Side-chain substitutions in a minibinder against a cupin domain

A tryptophan in a loop near the N-terminus of the target, a cupin type-2 domain-containing protein, offers a broad aromatic face to a binder. The site also takes in a second tryptophan, several strands bearing hydrophobic side chains, and loops rich in glutamine.

Target sequence: MQVLKNAQHQSQQGSPDWFSGTVHIDSLFAQQEPAYVSGGRVTFQPQARTAWHTHPLGQILLVTAGLGYVQKWGDPRQMIQPGDIVVIAPNEKHWHGASEQQFMTHIALQEAQQGQVVTWLEHVVDEQYLDLASGEHNEH

Starting minibinder, 88 residues: SPEERQEAAIELREAMIKLYNELAEKVKKNPDKEVESPMSPEEIRAVLKKLFGDEADKFGPDAGGGKLKLSPKQAKIMLKKLKNAQGI

A model of the two together, with the target as the first chain:
Amino acid sequence: MQVLKNAQHQSQQGSPDWFSGTVHIDSLFAQQEPAYVSGGRVTFQPQARTAWHTHPLGQILLVTAGLGYVQKWGDPRQMIQPGDIVVIAPNEKHWHGASEQQFMTHIALQEAQQGQVVTWLEHVVDEQYLDLASGEHNEH
Amino acid sequence: SPEERQEAAIELREAMIKLYNELAEKVKKNPDKEVESPMSPEEIRAVLKKLFGDEADKFGPDAGGGKLKLSPKQAKIMLKKLKNAQGI
């Protein structure tokens, strides 16, 4: 049994190559064989978000603060708040981030498959983030 | 100790994030030039083994001066591997 103290490693800024806006990442724990699960705490400033992406073995988000969004490709955007749990299926294309006016913090849990944790895809453009393309608004 | 192993694994992950950010910036500025990592030989070996496993040797003994030197093609491969290892 190991207790990891809440000794913060330096928070690292997320890469603009797969984040939009300001994102800070704290590594909480790393995979230890024979387990491949790892965990991080991610804080998104208002309007900040991930690119579209997939996880080969899925992802679990635990929302701890603020107000955010998650969206599966092809579905409407969904609001998420503290206490919510997001369960993302293997290879499900999605994004997550903060709302327009509030930051959001979540814990992210994901599992590596053969050293691969994620496939980062295209950035979420403002029209997608604002959900302007959801059915009735953009069919015209 | 188990605590030391977890701390070392977190440090390795943080080293991979730092390496990605530094290499991505250098490649963006000079996409046709060889790039060099400021990481120590020990850190480089650990990162290469984590990303490539037994195939880490395809980056060769180019760490002769204790530094990782990458051709433009090798840098793109490294960046893709580092990118896909960062799933937070």

The binder's first helix runs along the target from Gln2 and Phe29 to that first tryptophan, Trp18. Its fourth helix and C-terminal loop meet target Trp18, Trp120, Ile25 and Val42. All complexes here are modeled and all binding outcomes are predicted from them, not measured. Each trial makes one substitution in the parent, the best design so far.

Trial 1. Where histidine stands in place of Tyr20, the binder's predicted affinity slips. In the parent, this first-helix tyrosine lies against target Ser15, Asp17 and Trp18 and hydrogen-bonds to the aspartate. The variant cannot be placed reliably on the target, so its contacts are unknown. A smaller, more polar ring may cover this loop less well.

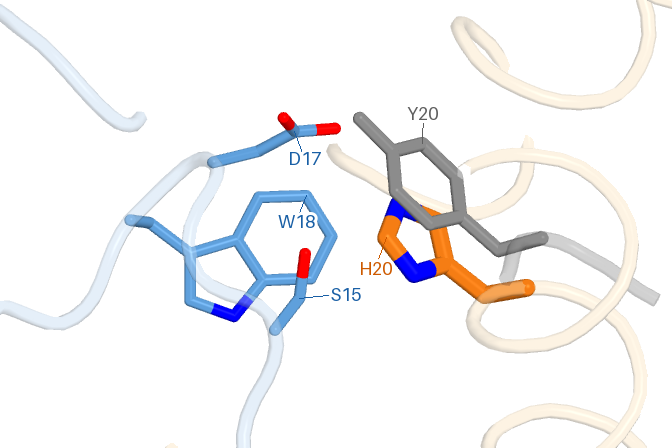
Histidine (orange) in place of Tyr20 (gray), with target Ser15, Asp17 and Trp18 in blue. These views use one predicted model apiece and draw its polar contacts as dashes; the text counts only contacts that most of the models share.

Trial 2. With isoleucine in place of Lys83, predicted binding weakens. The lysine, in the fourth helix, rests against target Trp18 and Trp120, and its long, flexible methylene chain suits such aromatic surfaces. A short, branched side chain plausibly cannot reach both rings, although the variant yields no dependable model in which to check this.

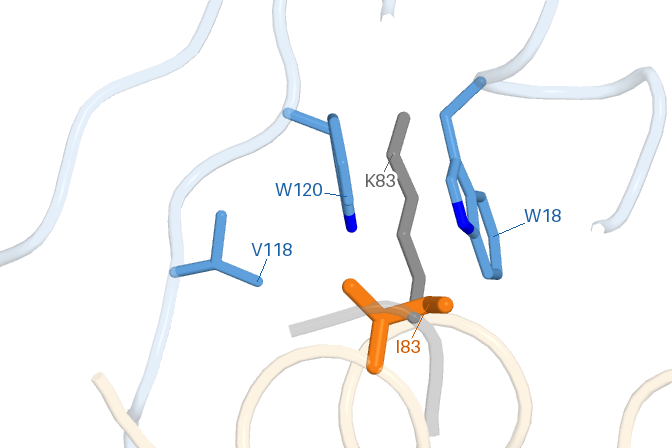
Isoleucine in place of Lys83, overlaid on the parent's pose, with target Trp18, Val118 and Trp120.

Trial 3. Modeled binding of the target deteriorates after lysine is put in place of Gln6. This first-helix glutamine sits among target Leu4, Phe29, Ala30 and Gln32 and hydrogen-bonds to the Ala30 backbone. The variant's position on the target is uncertain, but a neutral amide probably suits these partly hydrophobic surroundings better than a charge does.

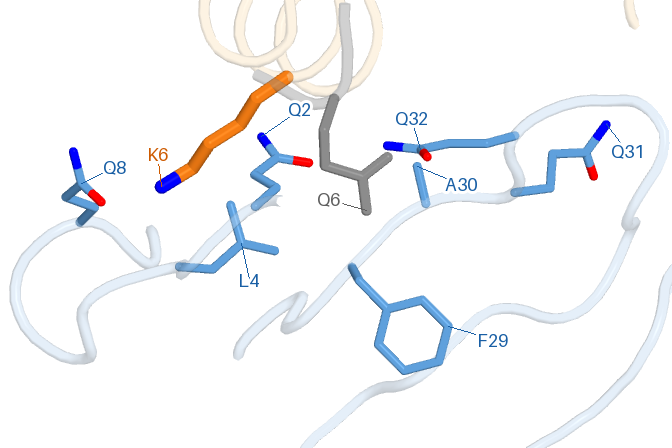
Lysine in place of Gln6, with target Leu4, Phe29, Ala30 and Gln32.

Trial 4. In terms of predicted binding, phenylalanine in place of Tyr20 leaves the binder on par with the parent. The ring still meets target Ser15, Asp17 and Trp18, but the hydrogen bond to Asp17 goes with the hydroxyl, and contacts shift around binder Asn84 and Gln86. Set beside histidine, this suggests that the six-membered ring matters more than the hydroxyl. The starting design remains the parent.

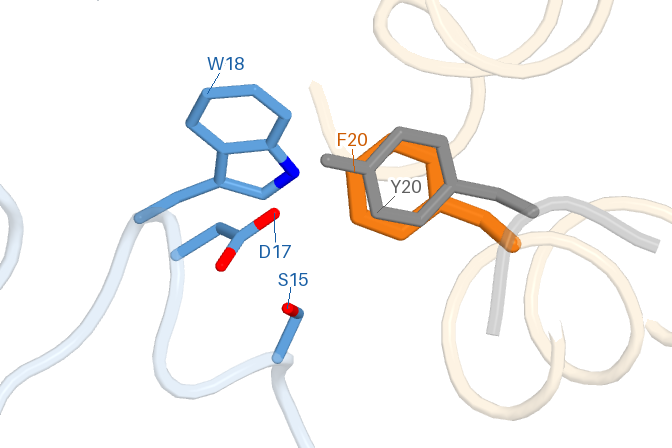
Phenylalanine in place of Tyr20, with target Ser15, Asp17 and Trp18.

Trial 5. Where glutamine stands in place of Arg13, predicted affinity climbs sharply. The arginine, in the first helix, hydrogen-bonds to target Ser27, whereas the glutamine only grazes Ser27 and Ala30. Nearby, binder Ile10 gains contact with target Leu4 and binder Glu14 gains a backbone hydrogen bond to target Gln12, while binder Gln6 loses some packing. The glutamine's own contacts hardly explain so large a gain; removing a bulky, charged group may let the helix settle more comfortably. This variant becomes the parent.

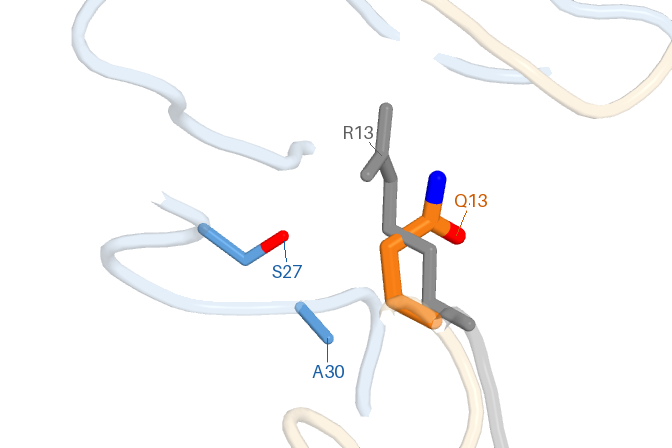
Glutamine in place of Arg13, with target Ser27 and Ala30.

Trial 6. With asparagine in place of Glu14, predicted binding holds steady. The glutamate, in the first helix, touches target His9 and Gln12, hydrogen-bonding to the former and, through backbone, to the latter. Asparagine gives these up and bonds to target Ser27 instead. One polar arrangement apparently compensates for the other, and the parent keeps Glu14.

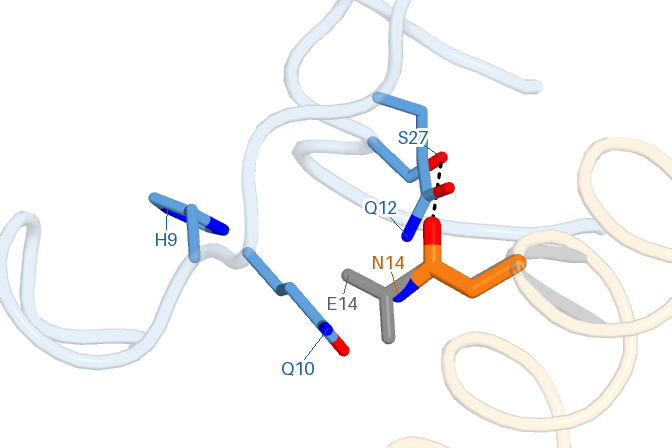
Asparagine in place of Glu14, with target His9, Gln12 and Ser27.

Trial 7. Computed binding remains comparable after tyrosine is put in place of Arg5. The arginine, early in the first helix, scarcely reaches target Gln32. Tyrosine lies against that residue and hydrogen-bonds to the backbone of target Gln31, but binder Glu7 and Glu14 lose their bonds to target His9. The gains and losses may cancel, and the substitution is not carried forward.

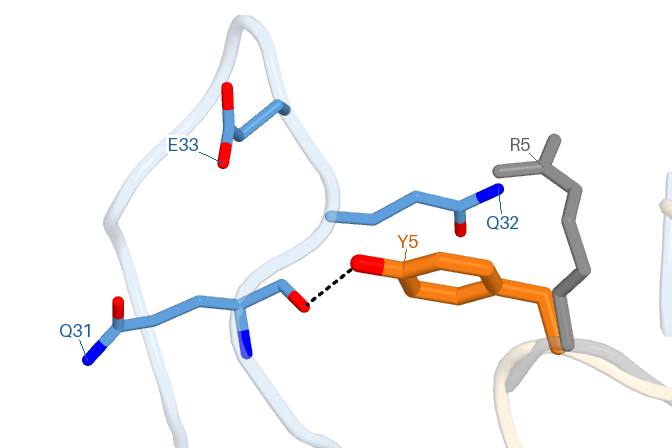
Tyrosine in place of Arg5, with target Gln31, Gln32 and Glu33.

Trial 8. Phenylalanine in place of Ile88 is expected to make the binder superior to the parent. At the end of the C-terminal loop, isoleucine contacts target Ile25 and Val42. Phenylalanine keeps both and extends to target Gly40, where the absence of a side chain presumably leaves room for a flat ring against the strand. Among other shifts, binder Lys83 gains a backbone hydrogen bond to target Trp120, and binder Asn84 now packs against target Val118. The new parent carries both Gln13 and Phe88.

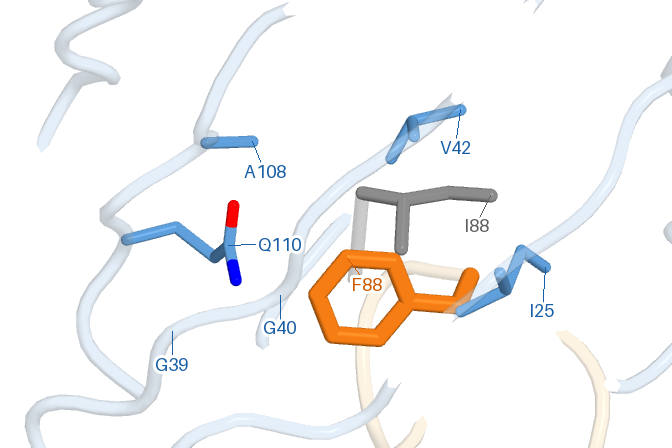
Phenylalanine in place of Ile88, the earlier binder overlaid on the new pose, with target Ile25, Gly40 and Val42.

Trial 9. Where isoleucine stands in place of Gly87, modeled affinity slips. The glycine, in the C-terminal loop, only brushes target Val117, Val118 and Trp120. Isoleucine meets target Gln110, and binder Phe88 picks up target Phe19 and Trp120, but the first helix loses contacts with target Leu28 and Phe29. Accommodating a side chain here may disturb the fit elsewhere.

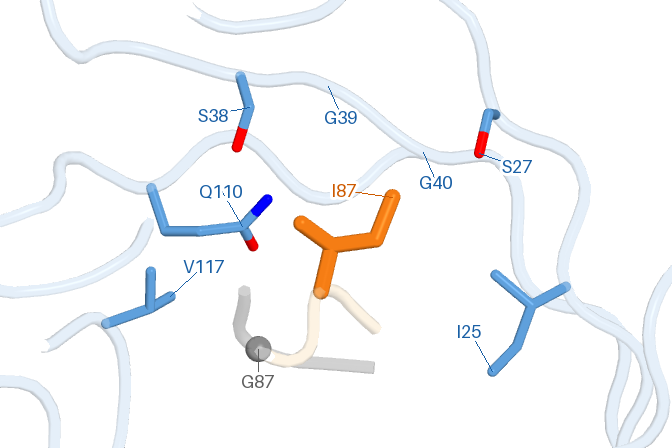
Isoleucine in place of Gly87, with target Ser38, Gln110 and Val117.

Trial 10. With serine in place of Gly87, predicted binding weakens greatly. Serine touches target Gln110 and Val117, while binder Asn84 loses its packing and backbone pairing with target Val118. Because serine fares worse than the larger isoleucine, bulk alone is an unlikely cause. The loop may need a backbone conformation that glycine adopts most easily.

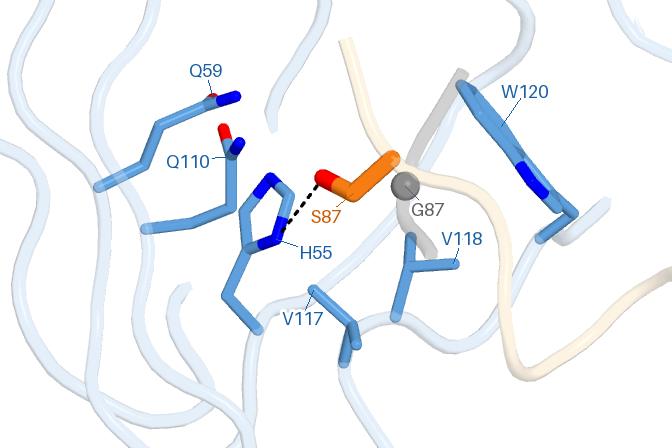
Serine in place of Gly87, with target Gln110, Val117, Val118 and Trp120.

Trial 11. Computed binding deteriorates after phenylalanine is put in place of Asn84. This fourth-helix asparagine pairs its backbone with those of target Val117 and Val118, and also hydrogen-bonds to the backbone of target Trp120. Phenylalanine preserves the pairing and lies against target Gln116 and Thr119, but the bond to Trp120 is lost, as is the one from binder Lys83. The new packing apparently does not repay the loss of polar contacts.

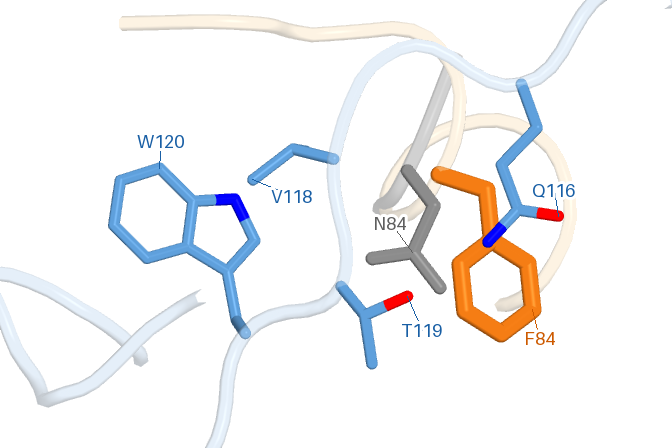
Phenylalanine in place of Asn84, with target Gln116, Val118, Thr119 and Trp120.

Trial 12. In terms of predicted binding, valine in place of Phe88 makes the binder inferior to the parent. Valine reaches target Ile25 and Val42 but not Gly40, and binder Lys83 and Asn84 lose their hydrogen bonds to target Trp120. Valine thus resembles the original isoleucine, supporting the inference that this patch is better filled by a ring than by a smaller, branched side chain.

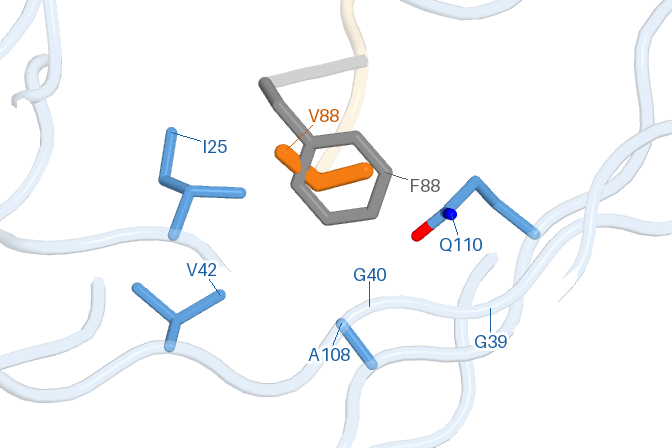
Valine in place of Phe88, with target Ile25, Gly40 and Val42.

Trial 13. Where lysine stands in place of Gly87, predicted affinity falls steeply. Unlike the lightly touching glycine, lysine hydrogen-bonds to target Gln31 and rests on target Val117. Contacts also rearrange along the first helix, where binder Ile10 leaves target Leu28 and binder Gln13 leaves target Ala30. Hydrophobic, small polar and charged replacements all do worse here, which again points to glycine's conformational freedom.

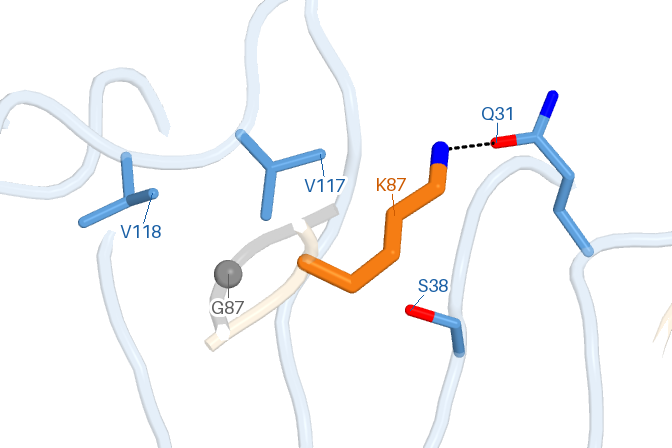
Lysine in place of Gly87, with target Gln31, Ser38, Val117 and Val118.

Trial 14. With leucine in place of Glu14, modeled binding weakens greatly. Leucine contacts target His9 and Ser27, but the parent's hydrogen bonds to target His9 and Gln12 disappear, and binder Asn84 loses contacts with target Val118 and Trp120. Asparagine, tolerated in an earlier parent, also gives up the glutamate's bonds but forms another. The position therefore seems to need a hydrogen-bonding side chain, though not necessarily a charged one.

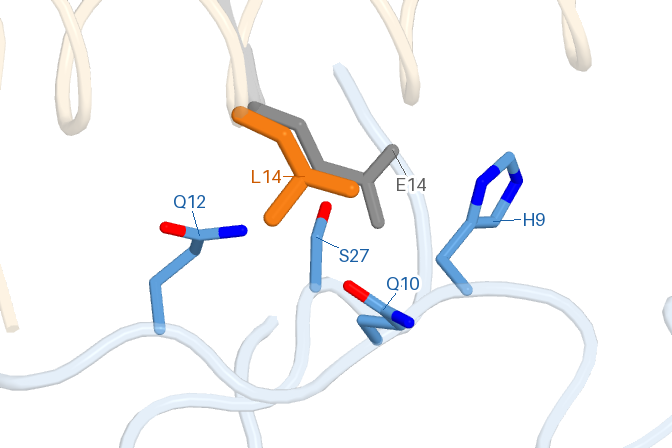
Leucine in place of Glu14, with target His9, Gln12 and Ser27.

Trial 15. Predicted binding deteriorates after arginine is put in place of Tyr20. Arginine retains contact with target Trp18 but loses Ser15 and Asp17, forming no salt bridge with the aspartate despite its opposite charge. Together with the histidine and phenylalanine variants, this suggests that the target loop prefers a six-membered aromatic ring.

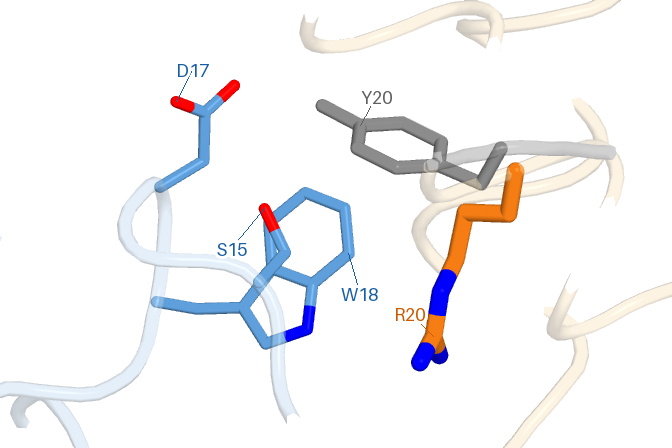
Arginine in place of Tyr20, with target Ser15, Asp17 and Trp18.

Trial 16. Leucine in place of Glu3 is expected to leave the binder on par with the parent. At the start of the first helix, either residue lies against target Gln2 and makes a backbone hydrogen bond to it. These contacts appear to depend little on the side chain's identity, and the parent is retained.

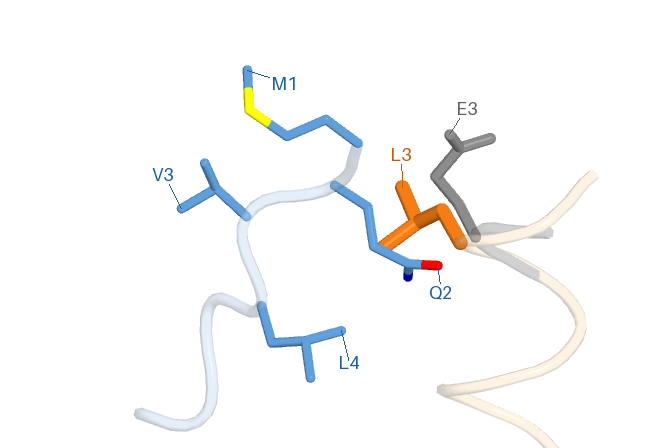
Leucine in place of Glu3, with target Met1, Gln2, Val3 and Leu4.

The best design of the series is that of trial 8, with glutamine in place of Arg13 and phenylalanine in place of Ile88. It is predicted to bind far better than the starting design, and its interface is modeled with confidence.

Final sequence: SPEERQEAAIELQEAMIKLYNELAEKVKKNPDKEVESPMSPEEIRAVLKKLFGDEADKFGPDAGGGKLKLSPKQAKIMLKKLKNAQGF

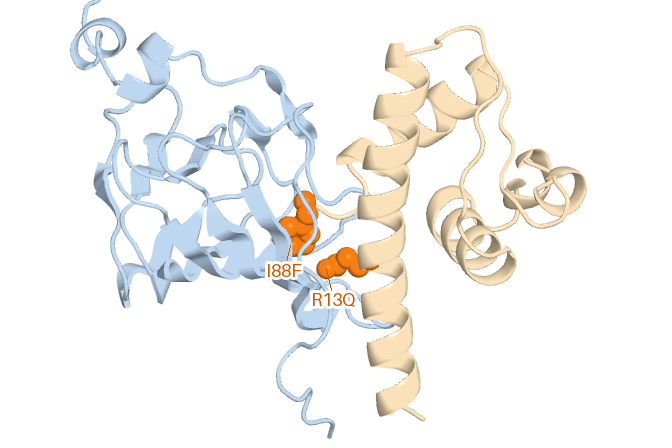
The final complex, with the target pale blue, the binder pale orange, and the binder's Gln13 and Phe88 side chains as orange spheres.

Along the binder's first helix, the predictions favor a mixture of polar and nonpolar side chains. Glutamine suits position 6, beside target Phe29 and Ala30, and position 13, where it hydrogen-bonds to target Ser27 in the final model. Position 14 calls for a hydrogen-bonding residue such as glutamate or asparagine, and position 20 for tyrosine or phenylalanine against target Trp18. Binder Ile10 covers target Leu4, Leu28 and Phe29, although no trial tests it, while positions 3 and 5 tolerate the substitutions tried.

At the binder's C-terminal end, the predictions favor lysine at 83 against both target tryptophans, asparagine at 84 along the target backbone from Val117 to Trp120, glycine at 87, and phenylalanine at 88 over target Ile25, Gly40 and Val42. They weigh most heavily against arginine at 13, leucine at 14 and serine or lysine at 87. They also disfavor lysine at 6, histidine or arginine at 20, isoleucine at 83 or 87, phenylalanine at 84, and smaller branched side chains at 88.